# Shaping a nanobody against a bacterial cytidylate kinase

The helices and adjoining loop that form this site on a Lachnospiraceae cytidylate kinase pose a mixed chemical problem. Acidic and basic side chains lie among aromatic and aliphatic ones, so a binder must cover nonpolar surface without leaving buried charges unpartnered.

Target sequence: MEYKVITISRNYGSHGHELAQKLSERLGIPYYDRDFVRKTAAESGFSQELIDEDGEKIKIGTKLIEMLSPASLNSSHDEIFKAQSRVVLELSESPCIIVGRCSNYILREAGIPSFDIYLTADRSWRIDNALNHKVKKEQVTEQYITKKDNERSDYYKLYTGRPMGMASDYTVCLDVGKIGMDRCVDIICNLLK

Starting nanobody: QVQLVESVGGLVQPGDSLRLSCAASGPTVSLWSMAWFRQVPGKEREFVSHINFLDITKYADSVEGRFTISRDSAKRTVYLQMNTLAPEDTAAYYCAAARPGFGRARRPEDYDSWGQGTLVTVSS

Predicted structure:
Amino acid sequence: MEYKVITISRNYGSHGHELAQKLSERLGIPYYDRDFVRKTAAESGFSQELIDEDGEKIKIGTKLIEMLSPASLNSSHDEIFKAQSRVVLELSESPCIIVGRCSNYILREAGIPSFDIYLTADRSWRIDNALNHKVKKEQVTEQYITKKDNERSDYYKLYTGRPMGMASDYTVCLDVGKIGMDRCVDIICNLLK
Amino acid sequence: QVQLVESVGGLVQPGDSLRLSCAASGPTVSLWSMAWFRQVPGKEREFVSHINFLDITKYADSVEGRFTISRDSAKRTVYLQMNTLAPEDTAAYYCAAARPGFGRARRPEDYDSWGQGTLVTVSS
């Protein structure tokens, strides 16, 4: 199989960022995490149509200065998602790895082929092995994991209309707790050959 | 739940232009895919055009180059600009909306919400 773009979806604590980093190093391509896509979309504040020599329309990224307004309603959340979607599309013009932000759905809706990964592990493994320098490890309880999983699942369902983690939405689903990170990387690289 | 309200259609002559609009309301409606279908009595609804949340458009072969679908997210309105109208374009035109999801966009079964339809008549 040969794909230009890899997407990584994951539940909380399954080490999706580490997978992206290791795949990036092994494949020699960049990865872009959730925060990069969100920040880039916020800094892209306008949409401009350009017409090339052949009369075709070309869209450029939009600067989102209105996102700073506290009076914005639910429609501003939709426009933020659209802006993030445009960032995903622009990044997908070159080989890369994109973490989260419904990137698998966005690329499918754009007709852009992608290798879509869902990374997961048992809840107990994710509680014991969560990597988050913003919170101490003892603060990662079952209730905390459930809250984080629900936030991700709710986001995915809001924008894609589907439950997160359905096997049919992905090229491959891997249990990193049972398989191990290095072997997950090996499996994925072998499938991409 | 999404609700759709089409503009009033019209009676026009061959070669005329007409613009239809469809006001959409409901949560996250700006992220839905929107489409126009048309129906001649005694026939099934026929796909006309589609626009997804990325503003990527598709057209039926019979209207490509003459019709343009567009979307104004601020007004939550979808438009169908119909140019160079011919008698065979006479039909009831329906606005349709599909909630986010993975699916084909050309079949009526792909759509969750429908307008009541508006008649466009191109005199012969």
């Amino acid at each position: 199989m040969e794909y230009k773009v890899i997407t990584i979806s994951r539940n909380y604590g399954s080490h999706g960022h580490e997978l992206a980093q290791k795949l990036s190093e092994r494949l020699g391509i960049p990865y872009y995490d959730r925060d990069f896509v969100r920040k880039t979309a916020a800094e892209s504040g306008f949409s401009q149509e350009l017409i090339d020599e052949d009369g075709e329309k070309i869209k450029i990224g939009t600067k989102l200065i209105e996102m700073l307004s506290p009076a914005s309603l639910n429609s501003s959340h939709d426009e933020i998602f659209k802006a993030q979607s445009r960032v995903v599309l622009e990044l997908s013009e070159s080989p890369c790895i994109i973490v989260g932000r419904c990137s698998n759905y966005i690329l499918r809706e754009a007709g852009i082929p992608s290798f879509d990964i869902y990374l997961t592990a048992d809840r107990s493994w994710r509680i014991d092995n969560a990597l988050n320098h913003k919170v101490k490890k003892e603060q990662v309880t079952e209730q905390y994991i459930t809250k984080k999983d629900n936030e991700r699942s709710d986001y995915y369902k809001l924008y894609t209309g589907r439950p997160m983690g359905m096997a049919s939405d992905y090229t491959v689903c891997l249990d990193v707790g049972k398989i191990g990170m290095d072997r997950c990387v090996d499996i994925i690289c072998n499938l991409l050959k | 739940q999404v609700q759709l309200v089409e503009s009033v259609g019209g009676l026009v002559q061959p070669g005329d232009s007409l613009r239809l609009s469809c006001a959409a309301s409901g949560p996250t409606v700006s992220l839905w895919s929107m489409a126009w279908f048309r129906q001649v009595p005694g026939k099934e609804r026929e796909f006309v055009s589609h626009i997804n949340f990325l503003d990527i458009t598709k057209y039926a072969d019979s209207v490509e180059g003459r019709f343009t679908i567009s979307r104004d997210s601020a007004k939550r309105t979808v438009y169908l600009q119909m140019n160079t109208l011919a008698p065979e374009d006479t039909a009831a035109y329906y606005c349709a909306a599909a909630r986010p999801g993975f699916g084909r966009a050309r079949r009526p079964e792909d759509y969750d919400s429908w307008g009541q339809g508006t008649l466009v008549t191109v005199s012969s």

All structures and binding effects described here are computed, and none is measured. Residues are numbered sequentially along each chain, without an antibody numbering scheme. Each round applies one or more swaps to the incumbent, the best binder so far.

## 1. Phe53Trp

In this model, Phe53Trp appears to leave the binder no better or worse at binding. In CDR2, phenylalanine rests against the target's Phe81, Lys82, Tyr105 and Glu109. Tryptophan, larger and more polar, reaches the target's Ser85 and Ile106 and hydrogen-bonds to Tyr105 and Glu109. However, it leaves Lys82, and binder Leu54 loses the target's Leu89. Gains and losses may cancel, and the swap is not kept.

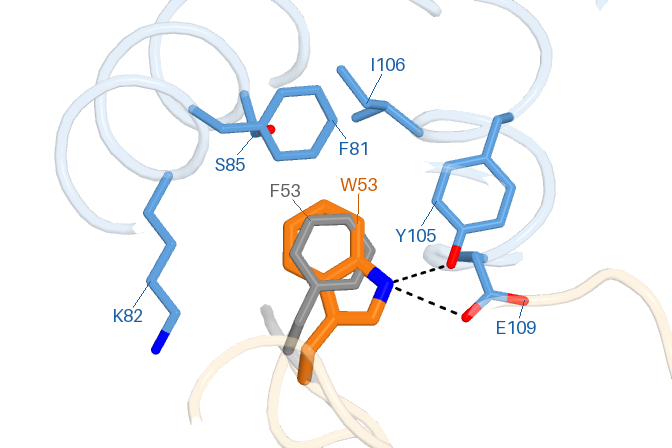
Phe53Trp beside target Phe81, Tyr105 and Glu109, with the old side chain gray, the new one orange and target residues blue. Dashes in these pictures mark polar contacts in a single prediction; the text follows the consensus of the predictions, so the two can differ.

## 2. Thr28Lys, Leu31Tyr and Ile56Lys

If Thr28Lys, Leu31Tyr and Ile56Lys are applied, binding is predicted to fall. In CDR1, Lys28 gives up threonine's contact with the target's Leu158 and only grazes His77 and Asp78, while Tyr31 trades the target's Lys82 for Leu158. In CDR2, Lys56 adds a hydrogen bond to the target's Ala110 backbone. Disturbed CDR1 packing may outweigh that gain, and the incumbent stays.

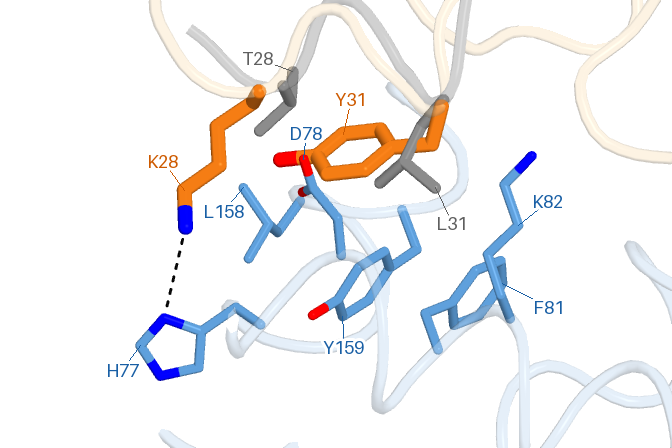
Leu31Tyr and Thr28Lys near target Asp78, Lys82 and Leu158.

## 3. Lys58Tyr, Phe102Tyr and Ala105Pro

Judged against the incumbent, Lys58Tyr, Phe102Tyr and Ala105Pro confer diminished predicted binding. In CDR3, Tyr102 retains phenylalanine's packing and adds hydrogen bonds to the target's Asn104 and Tyr156. Binder positions 58 and 105 make no lasting contact before or after. The contacts do not explain the decline, and the set is dropped.

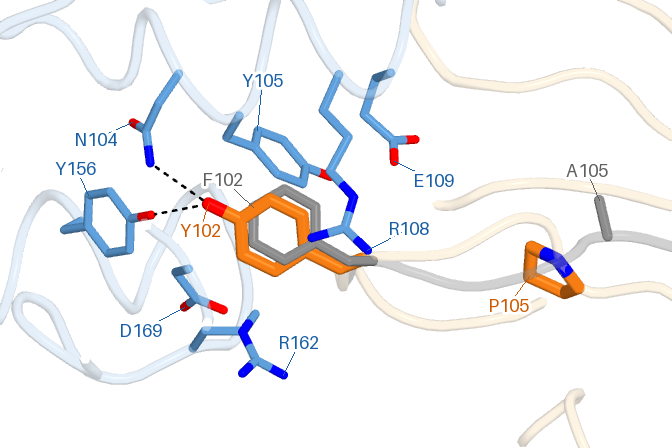
Phe102Tyr and Ala105Pro with target Asn104, Tyr105 and Tyr156.

## 4. Ser30Gln, Asn52Lys and Pro100Phe

Ser30Gln, Asn52Lys and Pro100Phe are modeled together, and they appear to impair binding severely. No reliable pose emerges. In the incumbent, Ser30 hydrogen-bonds to the target's Asp78 and Lys82, Asn52 bonds to its Glu109 backbone, and Pro100 lies against its Tyr159 and Thr160. Larger side chains may not fit, but all three CDRs change at once. None of the swaps is kept.

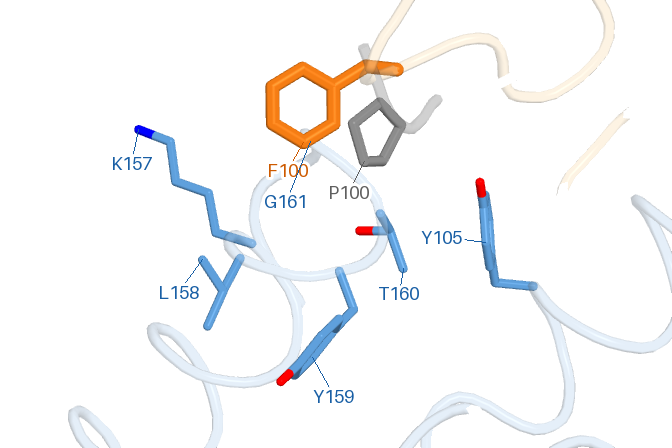
Pro100Phe near target Tyr159 and Thr160.

## 5. Leu31Val, Asn52Tyr and Phe102Ala

In the variant with Leu31Val, Asn52Tyr and Phe102Ala, the predicted interaction is greatly weakened, and the pose is uncertain. Valine shortens a side chain that meets the target's Asp78, Lys82 and Tyr159, tyrosine replaces a compact hydrogen-bonding amide, and alanine removes a packed ring. Their effects cannot be separated, and the incumbent stands.

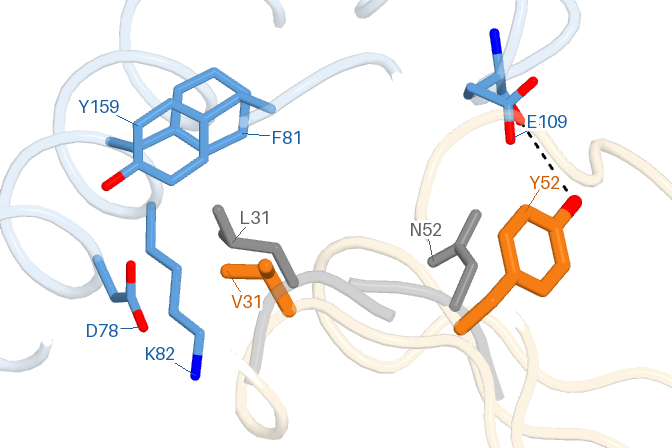
Leu31Val and Asn52Tyr near target Asp78, Glu109 and Tyr159.

## 6. Thr28Ala, Ser30Ala and Asp55Glu

In this model, Thr28Ala, Ser30Ala and Asp55Glu appear to leave the binder far worse at binding, without a dependable pose. Binder Asp55 has no stable target partner, so suspicion falls on CDR1, where the alanines remove Ser30's hydroxyl and trim the side chain touching the target's Leu158. The variant is discarded.

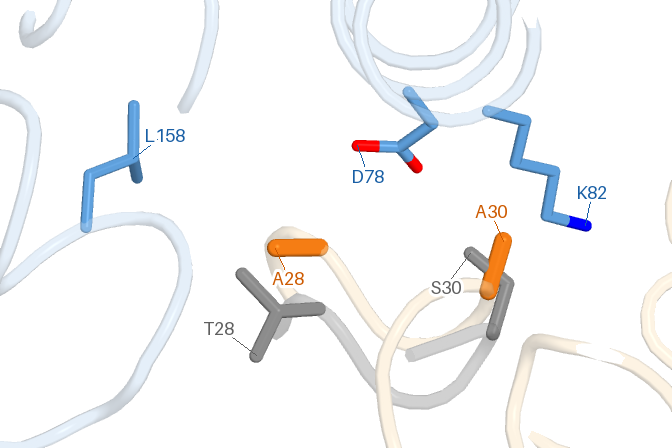
Ser30Ala and Thr28Ala near target Asp78, Lys82 and Leu158.

## 7. Thr28Asp, Phe53Leu and Asp55Phe

If Thr28Asp, Phe53Leu and Asp55Phe are applied, binding is expected to drop sharply. The model cannot place this binder with confidence. Asp28 may be repelled by the target's Asp78, and Leu53 lacks the ring that meets the target's Phe81 and Tyr105. Neither explanation is tested alone, and the incumbent remains.

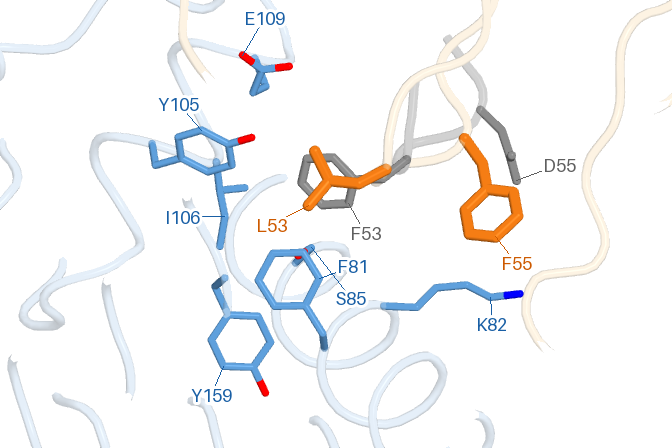
Phe53Leu and Asp55Phe with target Phe81, Tyr105 and Glu109.

## 8. Pro100Leu

Judged against the incumbent, Pro100Leu confers greatly diminished predicted binding, and no trustworthy pose remains. Leucine is nonpolar too, so hydrophobicity is apparently not enough beside the target's Tyr159 and Thr160. Proline's compact ring restrains the backbone and may position neighboring Gly101 for its backbone hydrogen bond to the target's Thr160. Proline stays.

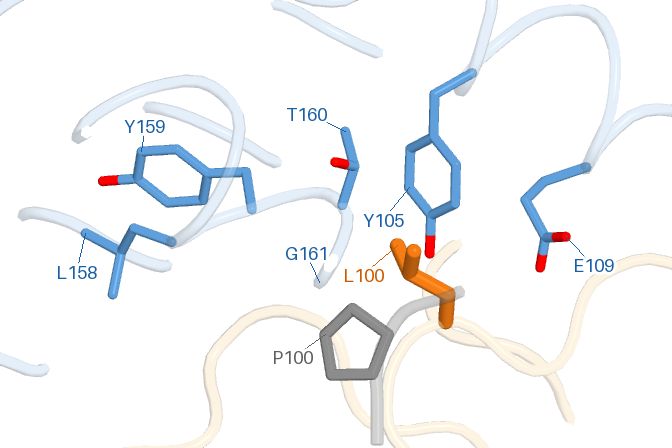
Pro100Leu laid onto the earlier design's pose, near target Tyr159 and Thr160.

## 9. Thr28Arg

The swap modeled here is Thr28Arg, and it appears to enhance binding. Arginine preserves threonine's packing on the target's Leu158 and adds a salt bridge to Asp78, although binder Ser30 loses its hydrogen bond to that aspartate. A long nonpolar stem with a charged tip seems to suit these unlike neighbors. This variant becomes the incumbent.

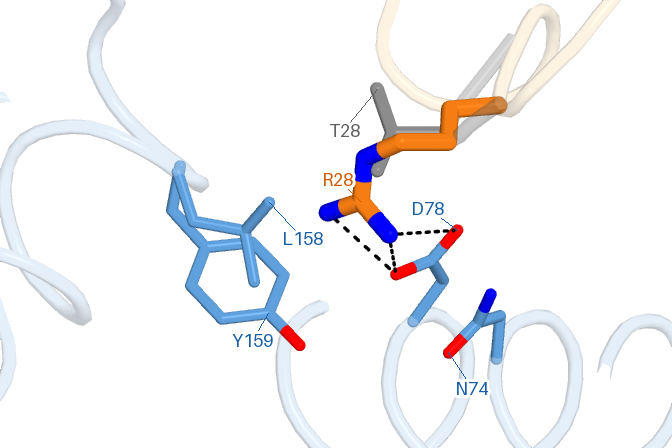
Thr28Arg with target Asp78 and Leu158.

## 10. Arg28Val

In the Arg28Val variant, the predicted interaction is weakened. Short, uncharged valine loses both the salt bridge and the Leu158 contact, merely brushing the target's Asn74 and Asp78. Since lysine also fails to form the bridge in round 2, albeit alongside other swaps, arginine's reach and geometry may matter as well as its charge. Arg28 is retained.

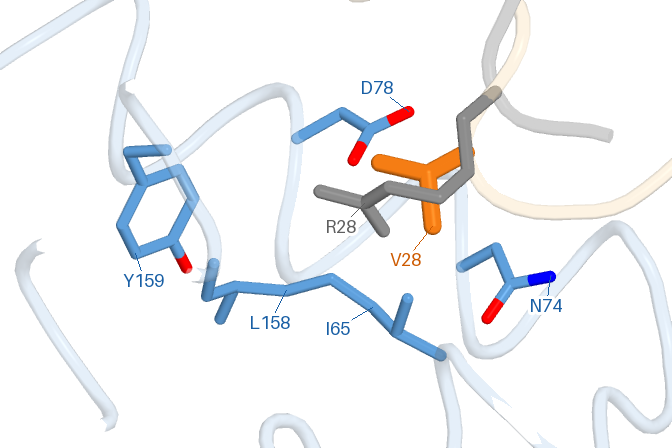
Arg28Val near target Asn74, Asp78 and Leu158.

## 11. Phe53Trp, Ile56Val and Gly103Asp

In this model, Phe53Trp, Ile56Val and Gly103Asp appear to leave the binder better at binding. Trp53 again spreads further than phenylalanine and hydrogen-bonds to the target's Tyr105 and Glu109, this time also touching Lys82. Val56 keeps isoleucine's contact with the target's Ala110. In CDR3, where glycine only skims the target's Glu109, Asp103 forms a salt bridge with Arg108. Binder Leu54 and framework Ser73 lose their respective contacts with the target's Leu89 and Lys82.

Tryptophan alone is neutral in round 1, which makes the new charge pair a plausible contributor, though no variant isolates it. All three swaps enter the incumbent.

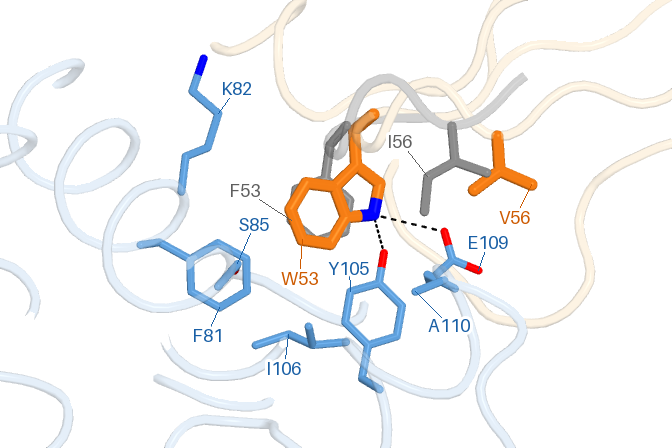
Phe53Trp and Ile56Val with target Phe81, Tyr105, Glu109 and Ala110.

## 12. Ser30His, Leu31Gln and Leu54Asn

If Ser30His, Leu31Gln and Leu54Asn are applied, binding is predicted to fall steeply, with no secure pose. Histidine enlarges a small partner of the target's Lys82. The amides replace leucines that cover the target's Phe81 and Tyr159 from position 31, and Ala110 from position 54. Lost nonpolar packing is a plausible cause, and the incumbent stays.

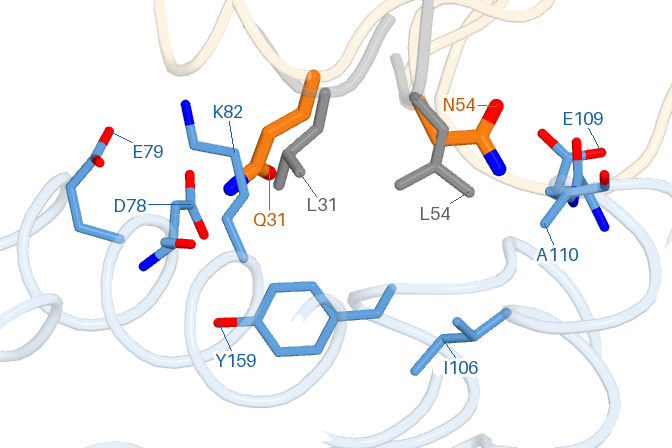
Leu31Gln and Leu54Asn laid onto the earlier design's pose, near target Lys82, Ala110 and Tyr159.

## 13. Phe102Arg, Ala105Gly and Glu109Gly

Judged against the incumbent, the binder swaps Phe102Arg, Ala105Gly and Glu109Gly confer essentially no change in predicted binding. Phe102 lies against the target's Tyr105, Arg108, Thr160, Arg162 and Asp169, whereas arginine finds no lasting partner. The other two CDR3 positions have none before or after. The ring seems less important than its contacts suggest, but the swaps bring no gain and are not kept.

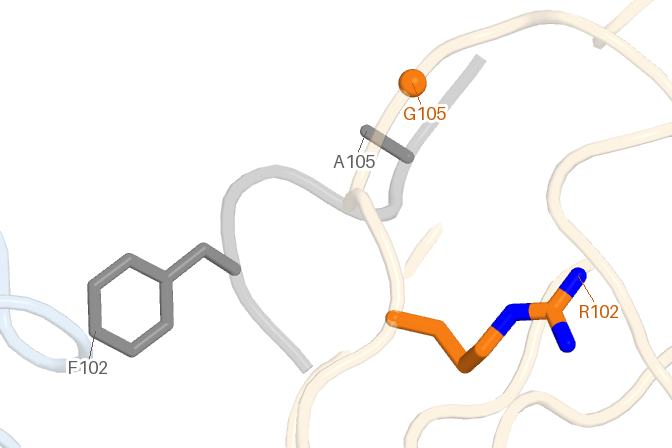
Phe102Arg and Ala105Gly, with the old binder laid onto the new pose and no target residue close enough to draw.

## 14. Trp53Gln, Leu54Tyr and Gly101Phe

Modeled together, Trp53Gln, Leu54Tyr and Gly101Phe appear to impair binding severely, leaving the pose unresolved. Glutamine removes the binder's broad indole surface, tyrosine adds bulk near the target's Ala110, and phenylalanine may crowd the backbone contact with the target's Thr160. Any of these could be responsible, and the set is dropped.

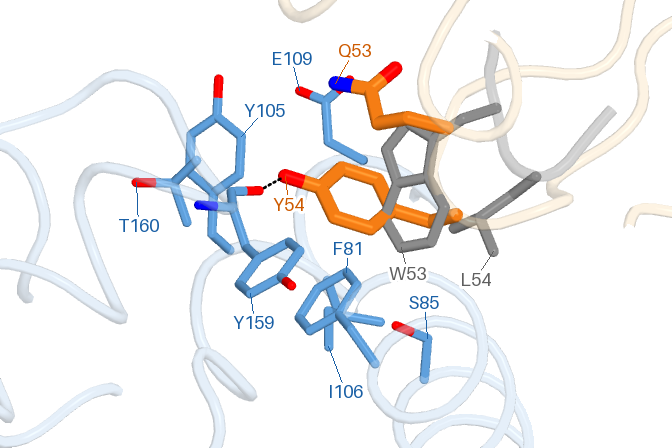
Leu54Tyr and Trp53Gln near target Phe81, Tyr105 and Glu109.

## 15. Leu54Met

In the Leu54Met variant, the predicted interaction is weakened. Methionine keeps leucine's contacts with the target's Glu109 and Ala110 and extends to Leu89, but binder Trp53 loses the target's Ile106. The longer, more flexible chain may gain its contact at its neighbor's expense. Leucine stays.

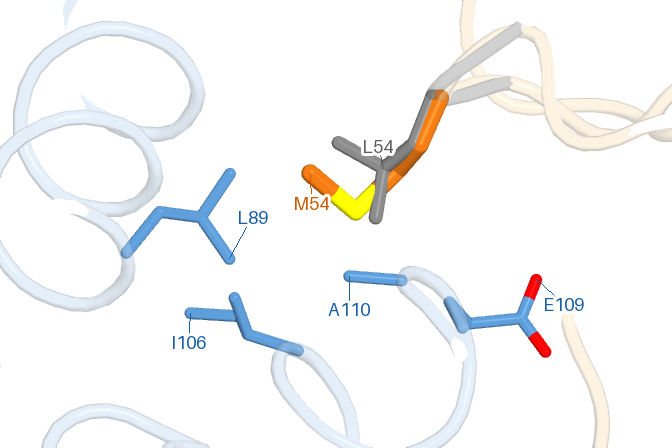
Leu54Met with target Leu89, Ile106, Glu109 and Ala110.

## 16. Leu31Ile, Asn52Ser and Pro100Gln

In this model, Leu31Ile, Asn52Ser and Pro100Gln appear to leave the binder far worse at binding. Ile31 loses the target's Phe81 and Lys82, Ser52 lacks asparagine's bond to the target's Glu109 backbone, and Gln100 scarcely meets the target's Thr160. Binder Leu54 loses its packing and Gly101 its backbone bond. In the framework, Ser73 regains its bond to the target's Lys82, but Arg71 brings a like charge close to it. The loosening spans all three CDRs and is consistent with a structural role for Pro100. The incumbent stands.

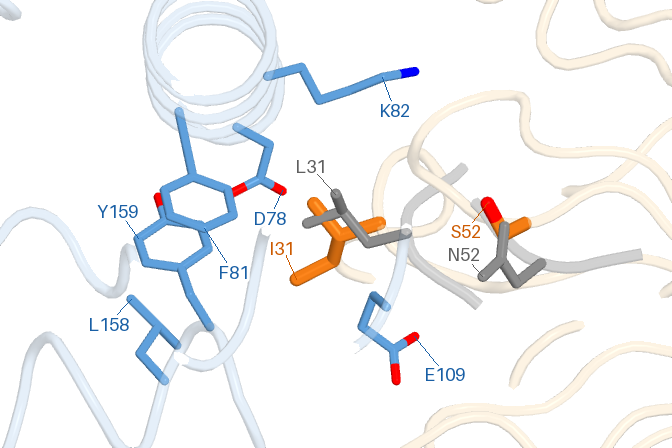
Leu31Ile and Asn52Ser with target Phe81, Lys82 and Glu109.

## 17. Ala105Gly

If Ala105Gly is applied, binding is expected to stay about level. Neither residue at this CDR3 position holds a contact with the target, so the methyl group seems dispensable. The incumbent keeps alanine.

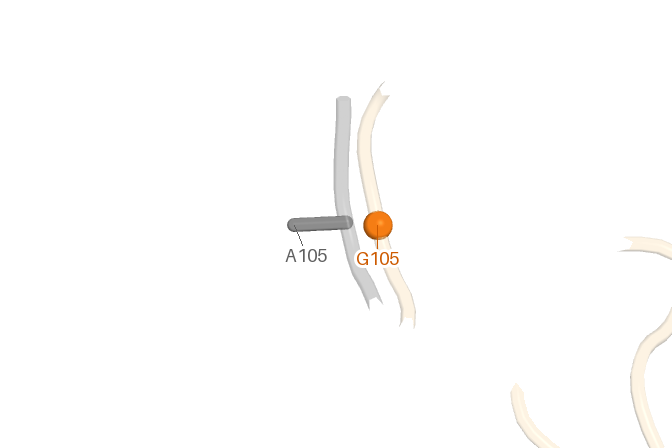
Ala105Gly, with no target residue close enough to draw.

## 18. Phe102Gln

Judged against the incumbent, Phe102Gln confers little change in predicted binding. Glutamine gives up the ring's packing, while binder Asp103 gains a salt bridge to the target's Arg162, which may compensate. As in round 13, this background tolerates losing the ring. The swap is not adopted.

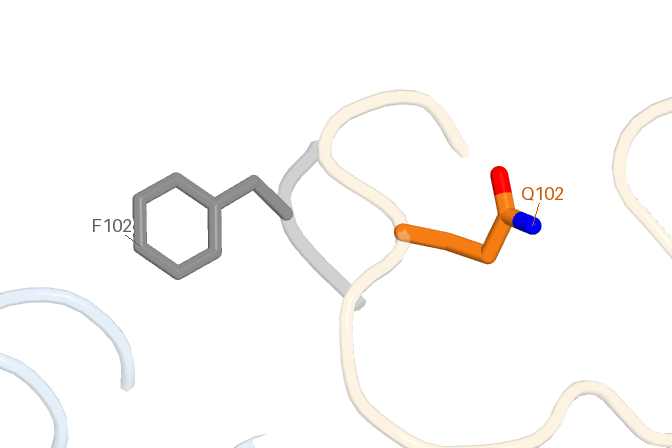
Phe102Gln, with the old binder laid onto the new pose and no target residue close enough to draw.

## The resulting design and what the target favors

The best design comes from round 11 and carries Thr28Arg, Phe53Trp, Ile56Val and Gly103Asp. It is predicted to bind far better than the starting nanobody, with moderate confidence in the modeled interface.

Final nanobody: QVQLVESVGGLVQPGDSLRLSCAASGPRVSLWSMAWFRQVPGKEREFVSHINWLDVTKYADSVEGRFTISRDSAKRTVYLQMNTLAPEDTAAYYCAAARPGFDRARRPEDYDSWGQGTLVTVSS

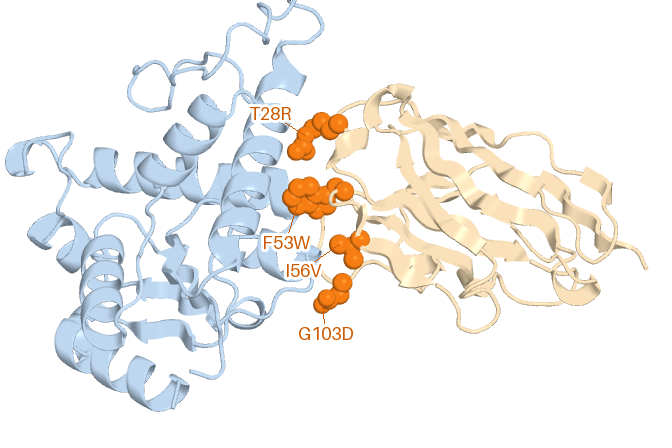
The final complex, with the target pale blue, the binder pale orange and side chains that differ from the start as orange spheres.

The predictions favor arginine at binder position 28, spanning the target's Asp78 and Leu158, proline at 100 beside its Thr160, and leucine over methionine at 54 against its Ala110. Single swaps support each of these. Grouped swaps suggest, less firmly, a large aromatic at 53 against the target's Phe81 and Tyr105, and aspartate at 103 opposite its Arg108. They likewise support keeping small, polar Ser30, nonpolar Leu31, and the contacts that Asn52 and Gly101 make with the target's backbone.

Binder position 102 tolerates arginine or glutamine in the final background, and 105 tolerates glycine. The predictions argue against replacing Pro100, shortening Arg28 or making the packed leucines polar, and against counting an added contact as a gain before checking what its neighbors lose.